# Fitting a minibinder to a CBS domain protein

How can a small helical protein grip a surface where aromatic rings lie among acidic side chains and exposed backbone? Covering a ring is generally favorable, but a polar group that loses its water needs a new partner. This is the problem posed by a loop-rich site on the target, a CBS domain-containing protein from the FCB group.

Target sequence: MATKNAGEIMVPIEQYPHVSYWSTLRQAVEKLEKATLEAHGKNSLPRALLVFDEQERLLGIVRRRDILRGLEPKFLRTMSIHHRRELFNIEVDANLVDLSTGKIAQEMHSQAETPVSEVMKPIVATVRHDDHLAKIVYKMLSRDVNLLPVLKDDKIIGVVRSVDVFREVASMLHEQLPQ

Starting binder, 69 residues: MSEQEKFYVRKLLKELSPEDAAIFKRNLPRFLARFRKGAKAEGIKNPSYSEFKNFMRYQIKETKEAERQ

This is the structural model for those sequences.
Amino acid sequence: MATKNAGEIMVPIEQYPHVSYWSTLRQAVEKLEKATLEAHGKNSLPRALLVFDEQERLLGIVRRRDILRGLEPKFLRTMSIHHRRELFNIEVDANLVDLSTGKIAQEMHSQAETPVSEVMKPIVATVRHDDHLAKIVYKMLSRDVNLLPVLKDDKIIGVVRSVDVFREVASMLHEQLPQ
Amino acid sequence: MSEQEKFYVRKLLKELSPEDAAIFKRNLPRFLARFRKGAKAEGIKNPSYSEFKNFMRYQIKETKEAERQ
Repeated sequence: MATKNAGEIMVPIEQYPHVSYWSTLRQAVEKLEKATLEAHGKNSLPRALLVFDEQERLLGIVRRRDILRGLEPKFLRTMSIHHRRELFNIEVDANLVDLSTGKIAQEMHSQAETPVSEVMKPIVATVRHDDHLAKIVYKMLSRDVNLLPVLKDDKIIGVVRSVDVFREVASMLHEQLPQ
Repeated sequence: MSEQEKFYVRKLLKELSPEDAAIFKRNLPRFLARFRKGAKAEGIKNPSYSEFKNFMRYQIKETKEAERQ
């Protein structure tokens, strides 16, 4: 395996978006929209936010799908599947303009004030800054995660993304094996 | 407390269950100190009620869980 470690392939924490646990889903959407993530010379929209408390401890991760789930109006969650199919099987634009546009939008705005702490997921795995590629790959695969927080002296300093790991694996495969 | 903090506290007390209100009241100085620290760290100069409420409900929940252990 290559000699690169997590500290060398990570996105530094100051370049990755994060929020506090009390931040609203509205603020989380805004943070993700405004984030421009440049890692290893590429622009990309981040797919998640790191969530911290007031003592700078990492509490969890909020992905785009977690935010969307939190914004879903509660009346859609409790409707029967039959009713939901009728709502969305009728010409959506016409129904959304006349009845559901105001109600769905109003409920989404209300849900947008709920905290990220209600939708965040726990941290299931981390790596140390000096962990090498083999261990990083192992943890990503064994824990089925696409993002690993990187720790130094028990403090988060960045994240390793699956795209960064893949790039390093590809580089290794182009290298000549030592004898 | 500031006038905004007094207003937010009164508003939140109306929304809490009796159990949660009791926890909130007995821990209020500690919770406020933490909230002010968090708001300052985030650069929030005029916190919204949503931010205040979200913070306090989390603190109440954590305190309630800690007291059960």

All structures and effects on binding here are computed predictions, not measurements. Each trial mutates the parent sequence, meaning the best binder so far.

## Trial 1

Binder E42, in helix 2, hydrogen-bonds to target S20. In helix 3, F55 touches target Y21, W22 and E54, and Y58 touches target Y21 and S117. What do E42->W, F55->Q and Y58->K do?

Result: They are expected to hurt badly, and no reliable bound structure emerges. Losing the helix 3 rings may be responsible, though the bulky residue at 42 could also contribute.

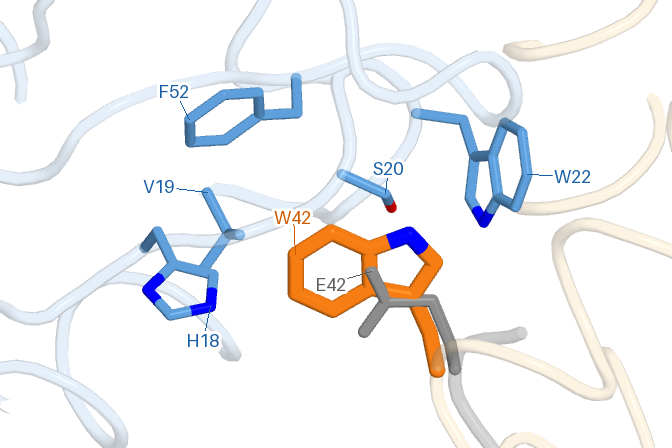
E42->W near target S20, W22 and F52, with the old side chain gray, the new one orange and target residues blue. Dashes in these pictures mark polar contacts in a single prediction; the description keeps to bonds found in a majority of the models.

## Trial 2

Binder E51, in helix 3, rests against target W22 and hydrogen-bonds to target Q27, while Y58 meets target Y21 and S117. How do E51->F and Y58->V fare?

Result: The pair is expected to hurt greatly. The binder cannot be placed with confidence, perhaps because a polar partner and a broad ring disappear together.

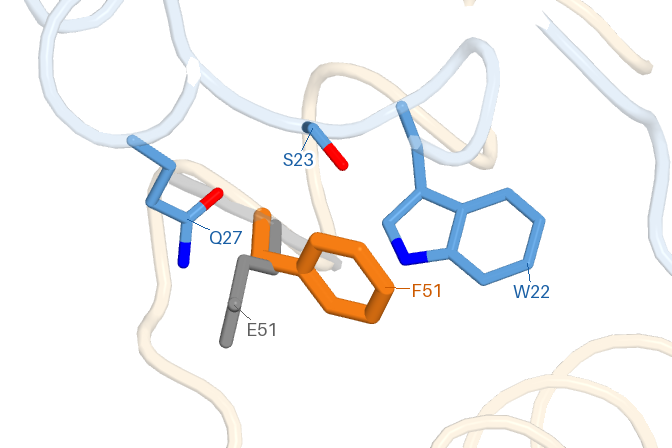
E51->F, overlaid on the earlier design's pose, with target W22, S23 and Q27.

## Trial 3

Binder G38, in helix 2, only grazes target W22 and E54, and Y58 lies against target Y21 and S117. What follows from G38->A and Y58->W?

Result: These mutations are expected to help, and both enter the parent sequence. Binder A38 meets target W22, and W58 adds target L59 and M120 to the old contacts, although E42 no longer nestles against target S20. More buried nonpolar surface is a likely reason, but neither mutation is tested alone.

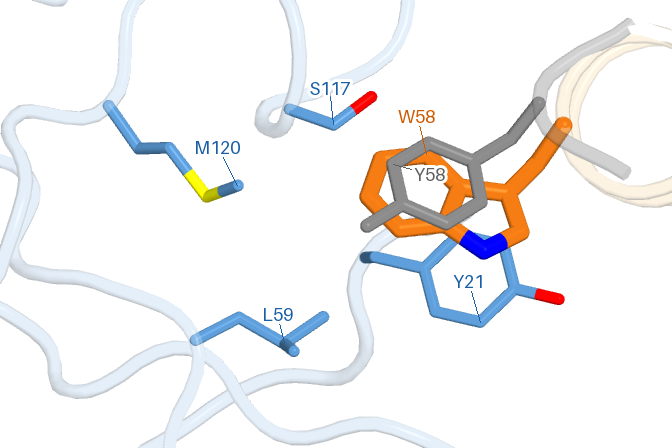
Y58->W with target Y21, L59, S117 and M120.

## Trial 4

Binder R30, in helix 2, and E62 and K64, in helix 3, make no lasting contact with the target. What do R30->E, E62->K and K64->R change?

Result: The set is expected to help and is carried forward. The new residues also stay clear of the target, so contacts do not explain the gain.

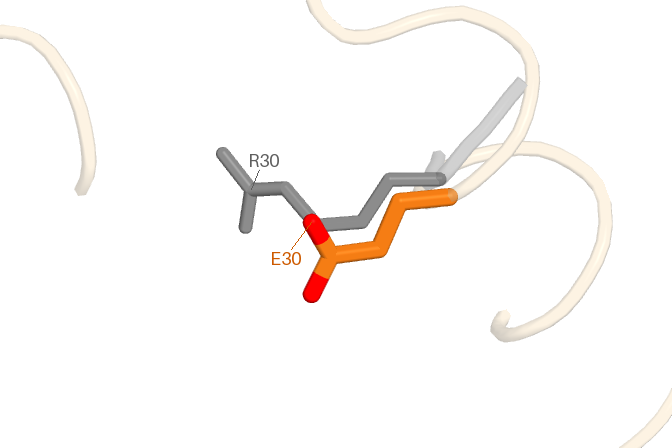
R30->E, with no target residue close enough to draw.

## Trial 5

In helix 3, binder S50 hydrogen-bonds to target E113, and Q59 to target Y21 and E54. What comes of S50->Y and Q59->K?

Result: This is expected to hurt. Binder Y50 leans on target E113, and K59 forms a salt bridge with target E54. The charge pair apparently fails to repay the lost hydrogen bonds.

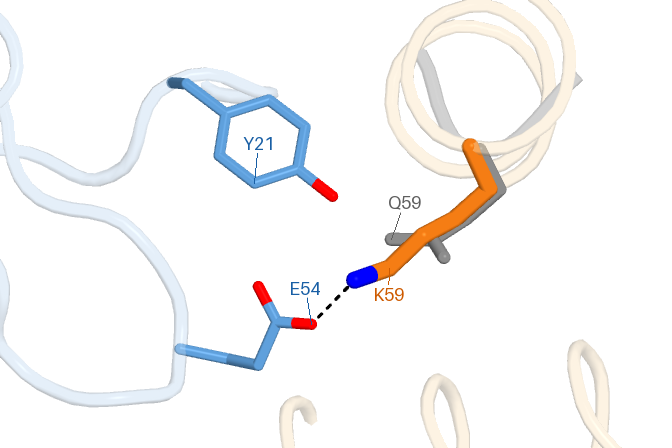
Q59->K with target Y21 and E54.

## Trial 6

Binder E51 contacts target W22 and Q27, and F55 contacts target Y21, W22 and E54. How does the interface respond to E51->Y and F55->G?

Result: The mutations are expected to hurt. Binder Y51 touches target W22, S23 and Q27 without the old hydrogen bond, G55 scarcely reaches the target rings, and E42 and N54 lose their hold on target W22. New contacts from binder R34, F35 and K37 seem insufficient to compensate.

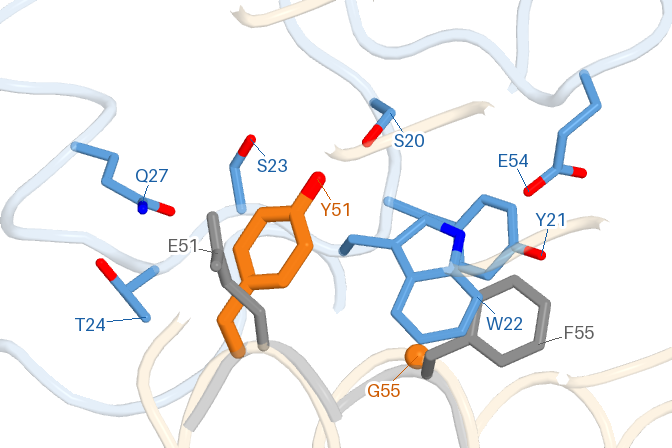
E51->Y and F55->G with target Y21, W22, S23, Q27 and E54.

## Trial 7

Binder I44, in a loop, brushes target W22, and E51 meets target W22 and Q27. Binder N54, in helix 3, hydrogen-bonds to the backbone of target W22 and E113 and touches target P115. What about I44->G, E51->Y and N54->H?

Result: Together they are expected to hurt severely, leaving no dependable pose. Y51 still allows a pose in trial 6, so suspicion falls on histidine disrupting the backbone bonds or glycine loosening the loop.

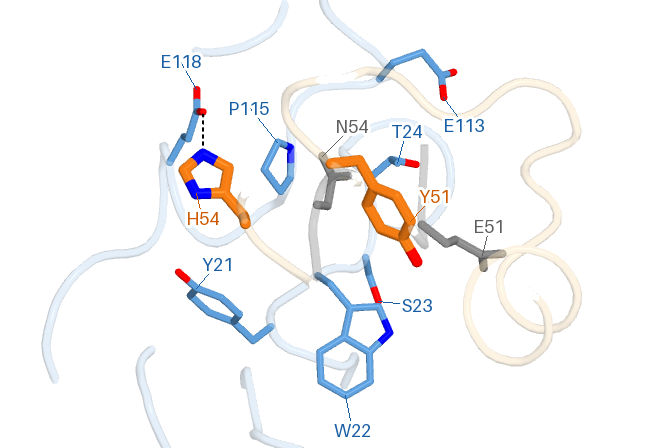
N54->H and E51->Y with target W22, E113 and P115.

## Trial 8

Binder A38 and E42 touch target W22, with E42 also bonding to target S20, while F55 meets target Y21, W22 and E54. What do A38->M, E42->R and F55->W do?

Result: Predicted binding is about the same, and the parent sequence stays. Binder M38 also reaches target E54, R42 preserves the old contacts, and W55 hydrogen-bonds to target Y21 and E54. Binder Q59 loses its bond to target E54, so gains and losses may cancel.

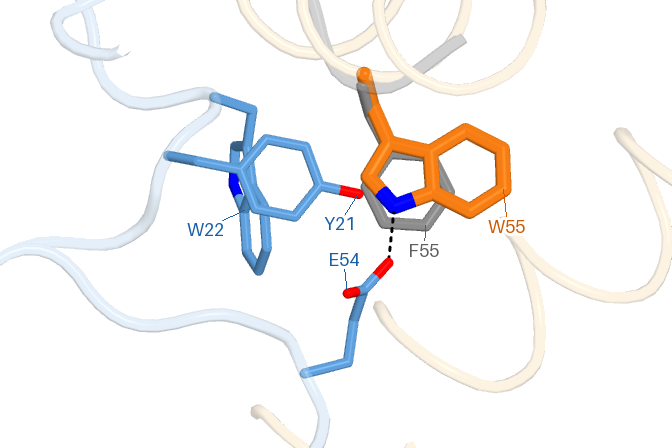
F55->W with target Y21, W22 and E54.

## Trial 9

Binder R10, in helix 1, has no persistent target contact. What is the effect of R10->K?

Result: It is expected to make little difference and is not kept. Lysine retains the positive charge and likewise stays off the target, which probably explains the tie.

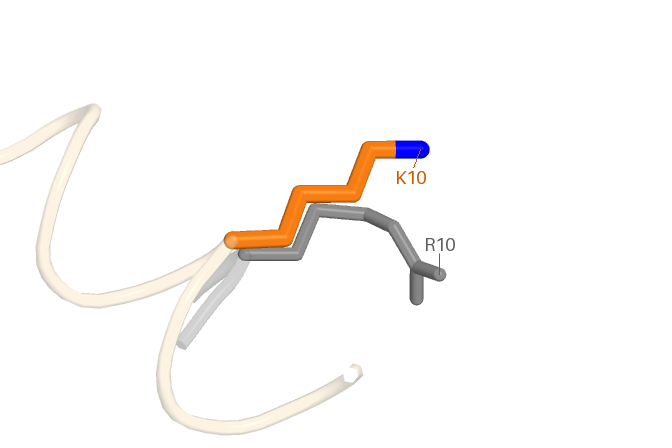
R10->K, with no target residue near enough to show.

## Trial 10

Binder I44 skims target W22, E51 engages target W22 and Q27, and F55 rests on target Y21, W22 and E54. How do I44->L, E51->A and F55->L fare?

Result: They are expected to hurt greatly, and the binder's placement becomes uncertain. Alanine cannot supply the bond to target Q27, and leucine may be a poor substitute for a flat ring.

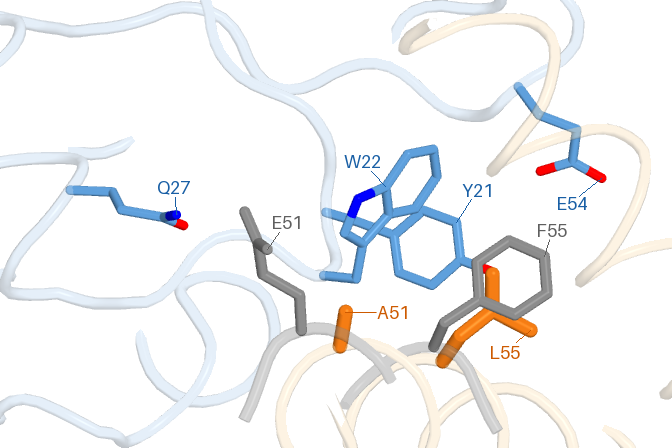
F55->L and E51->A with target Y21, W22, Q27 and E54.

## Trial 11

Binder I44 hardly reaches target W22, while Q59 hydrogen-bonds to target Y21 and E54. What happens with I44->W and Q59->V?

Result: The pair is expected to hurt badly. Binder W44 settles against target W22 and R34 gains a salt bridge to target E54, but V59 only grazes target Y21 and binder N54 loses its bond to the target E113 backbone. As in trial 5, lost hydrogen bonds may outweigh new contacts.

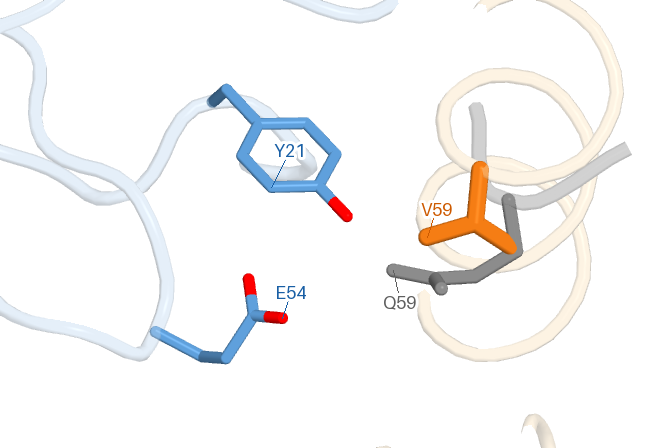
Q59->V with target Y21 and E54.

## Trial 12

Binder E51 contacts target W22 and Q27, and W58 spans target Y21, L59, S117 and M120. What follows from E51->F and W58->Y?

Result: This combination is expected to hurt severely. Binder F51 retains only target W22, while Y58 exchanges target S117 and M120 for W22 and a hydrogen bond to D53. Binder A38 loses target W22, and N54 its bond to target E113, suggesting that the whole interface shifts.

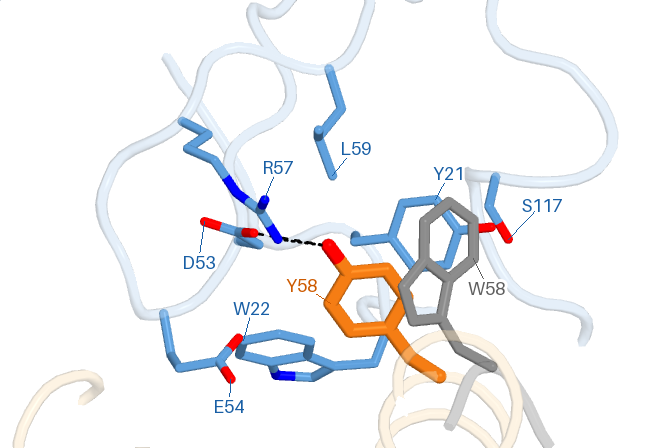
W58->Y with target Y21, W22, D53, L59 and S117.

## Trial 13

Binder I44 makes only glancing contact with target W22 from its loop. What does I44->T do?

Result: It is expected to help and joins the parent sequence. T44 has no lasting target contact, but binder E51 now fits against target Q27 as well as bonding to it. A smaller, polar loop residue may let the neighboring helix seat better.

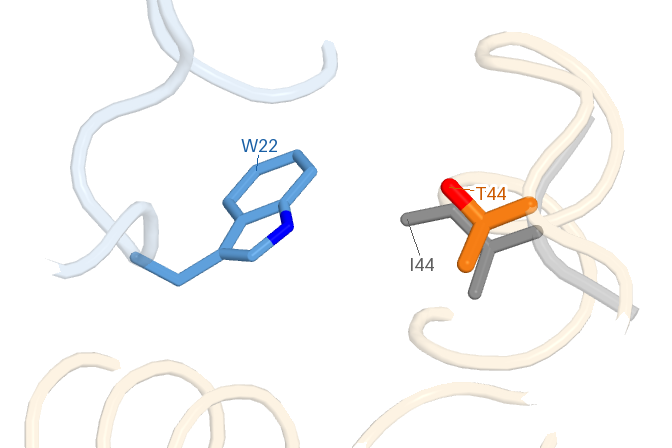
I44->T with target W22.

## Trial 14

Binder E42 hydrogen-bonds to target S20 and touches target W22. How does E42->Y fare?

Result: The mutation is expected to hurt. Tyrosine lies against target S20 and W22 and bonds to the target D53 backbone, but gives up the hydrogen bond to S20. That bond, which arginine preserves in trial 8, may be the more valuable one.

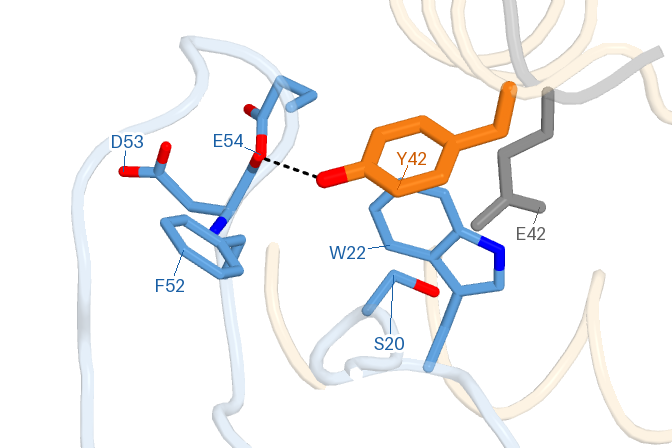
E42->Y with target S20, W22 and D53.

## Trial 15

Binder K11 in helix 1, T44 in the loop and K62 in helix 3 all lack persistent target contacts. What comes of K11->R, T44->I and K62->L?

Result: These are expected to hurt. R11 and L62 stay off the target, I44 again brushes target W22, and binder E51 loses its close fit against target Q27. Undoing trial 13 probably explains at least part of the decline.

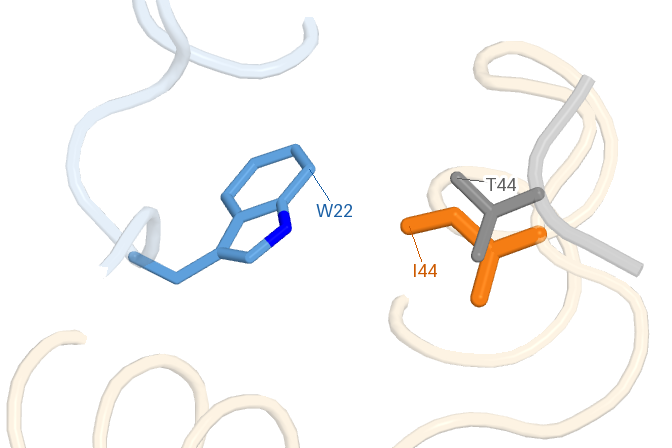
T44->I with target W22.

## Trial 16

Binder E42 and E51 hydrogen-bond to target S20 and Q27, respectively, and F55 touches target Y21, W22 and E54. What do E42->D, E51->K and F55->W change?

Result: They are expected to hurt greatly. Binder D42 and K51 still touch target W22 but lose those bonds, and A38 parts from target W22. Binder W55 takes over Q59's bond to target E54, as in the neutral trial 8, which points toward positions 42 and 51 as the cause.

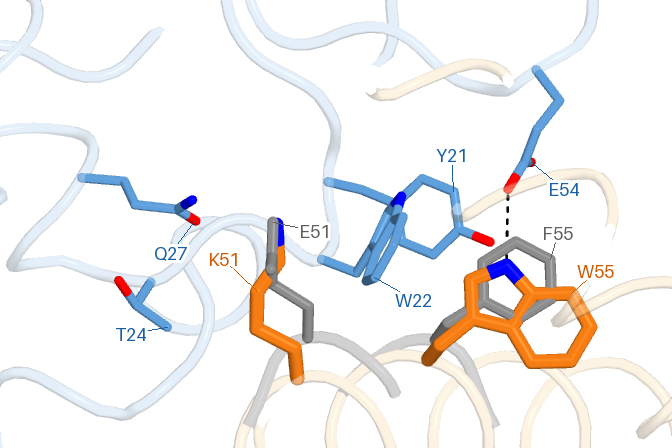
F55->W and E51->K with target Y21, W22, Q27 and E54.

## Trial 17

Binder E42 bonds to target S20, N54 bonds to the backbone of target W22 and E113, and F55 covers target Y21, W22 and E54. What about E42->L, N54->Y and F55->V?

Result: The set is expected to hurt badly, and no trustworthy complex is predicted. Lost hydrogen bonds, crowding at 54 and the missing ring at 55 are all plausible causes.

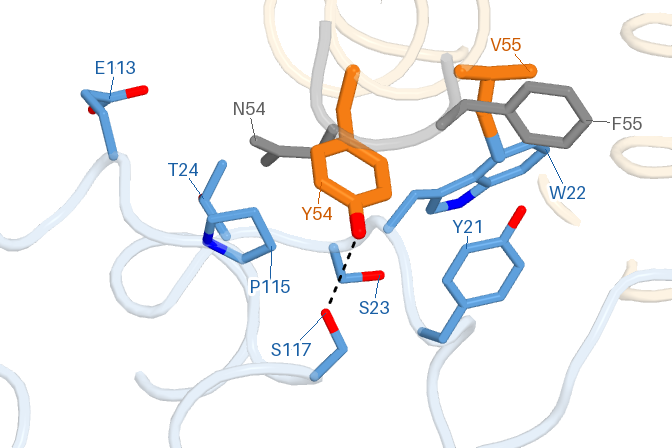
N54->Y and F55->V with target Y21, W22, E113 and P115.

## What this target wants from a binder

The best design comes from trial 13 and carries R30->E, G38->A, I44->T, Y58->W, E62->K and K64->R. Its interface is confidently modelled, and its predicted binding is far better than that of the starting binder.

Final sequence: MSEQEKFYVRKLLKELSPEDAAIFKRNLPEFLARFRKAAKAEGTKNPSYSEFKNFMRWQIKKTREAERQ

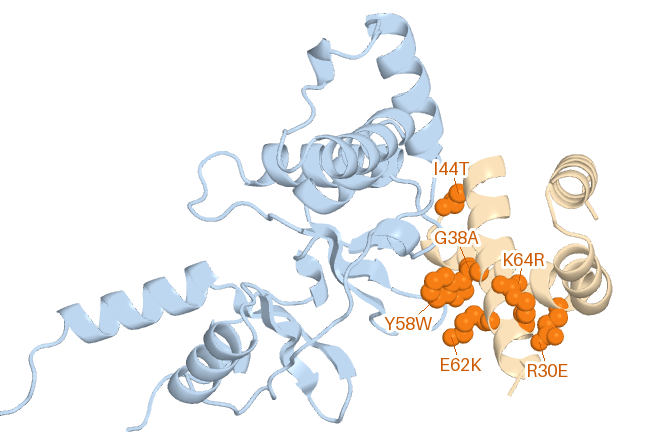
The final complex, with the target pale blue, the binder pale orange and side chains that differ from the start as orange spheres.

The predictions favor covering target Y21 and W22, mainly with binder helix 3. Binder position 55 suits an aromatic ring, with phenylalanine retained and tryptophan apparently tolerated. Tryptophan at 58, reaching target L59 and M120, is favored together with alanine at 38. In the loop, threonine is preferred to isoleucine at 44.

Around this core, the predictions favor well-placed hydrogen bonds: binder E42 to target S20, S50 to target E113, E51 to target Q27, N54 to the target backbone, and Q59 to target Y21 and E54. Most of this evidence comes from combined mutations, so individual contributions remain uncertain. On that evidence, avoid replacing the rings at 55 and 58 with nonaromatic side chains, and avoid trading the surrounding hydrogen bonds for extra bulk or a new salt bridge.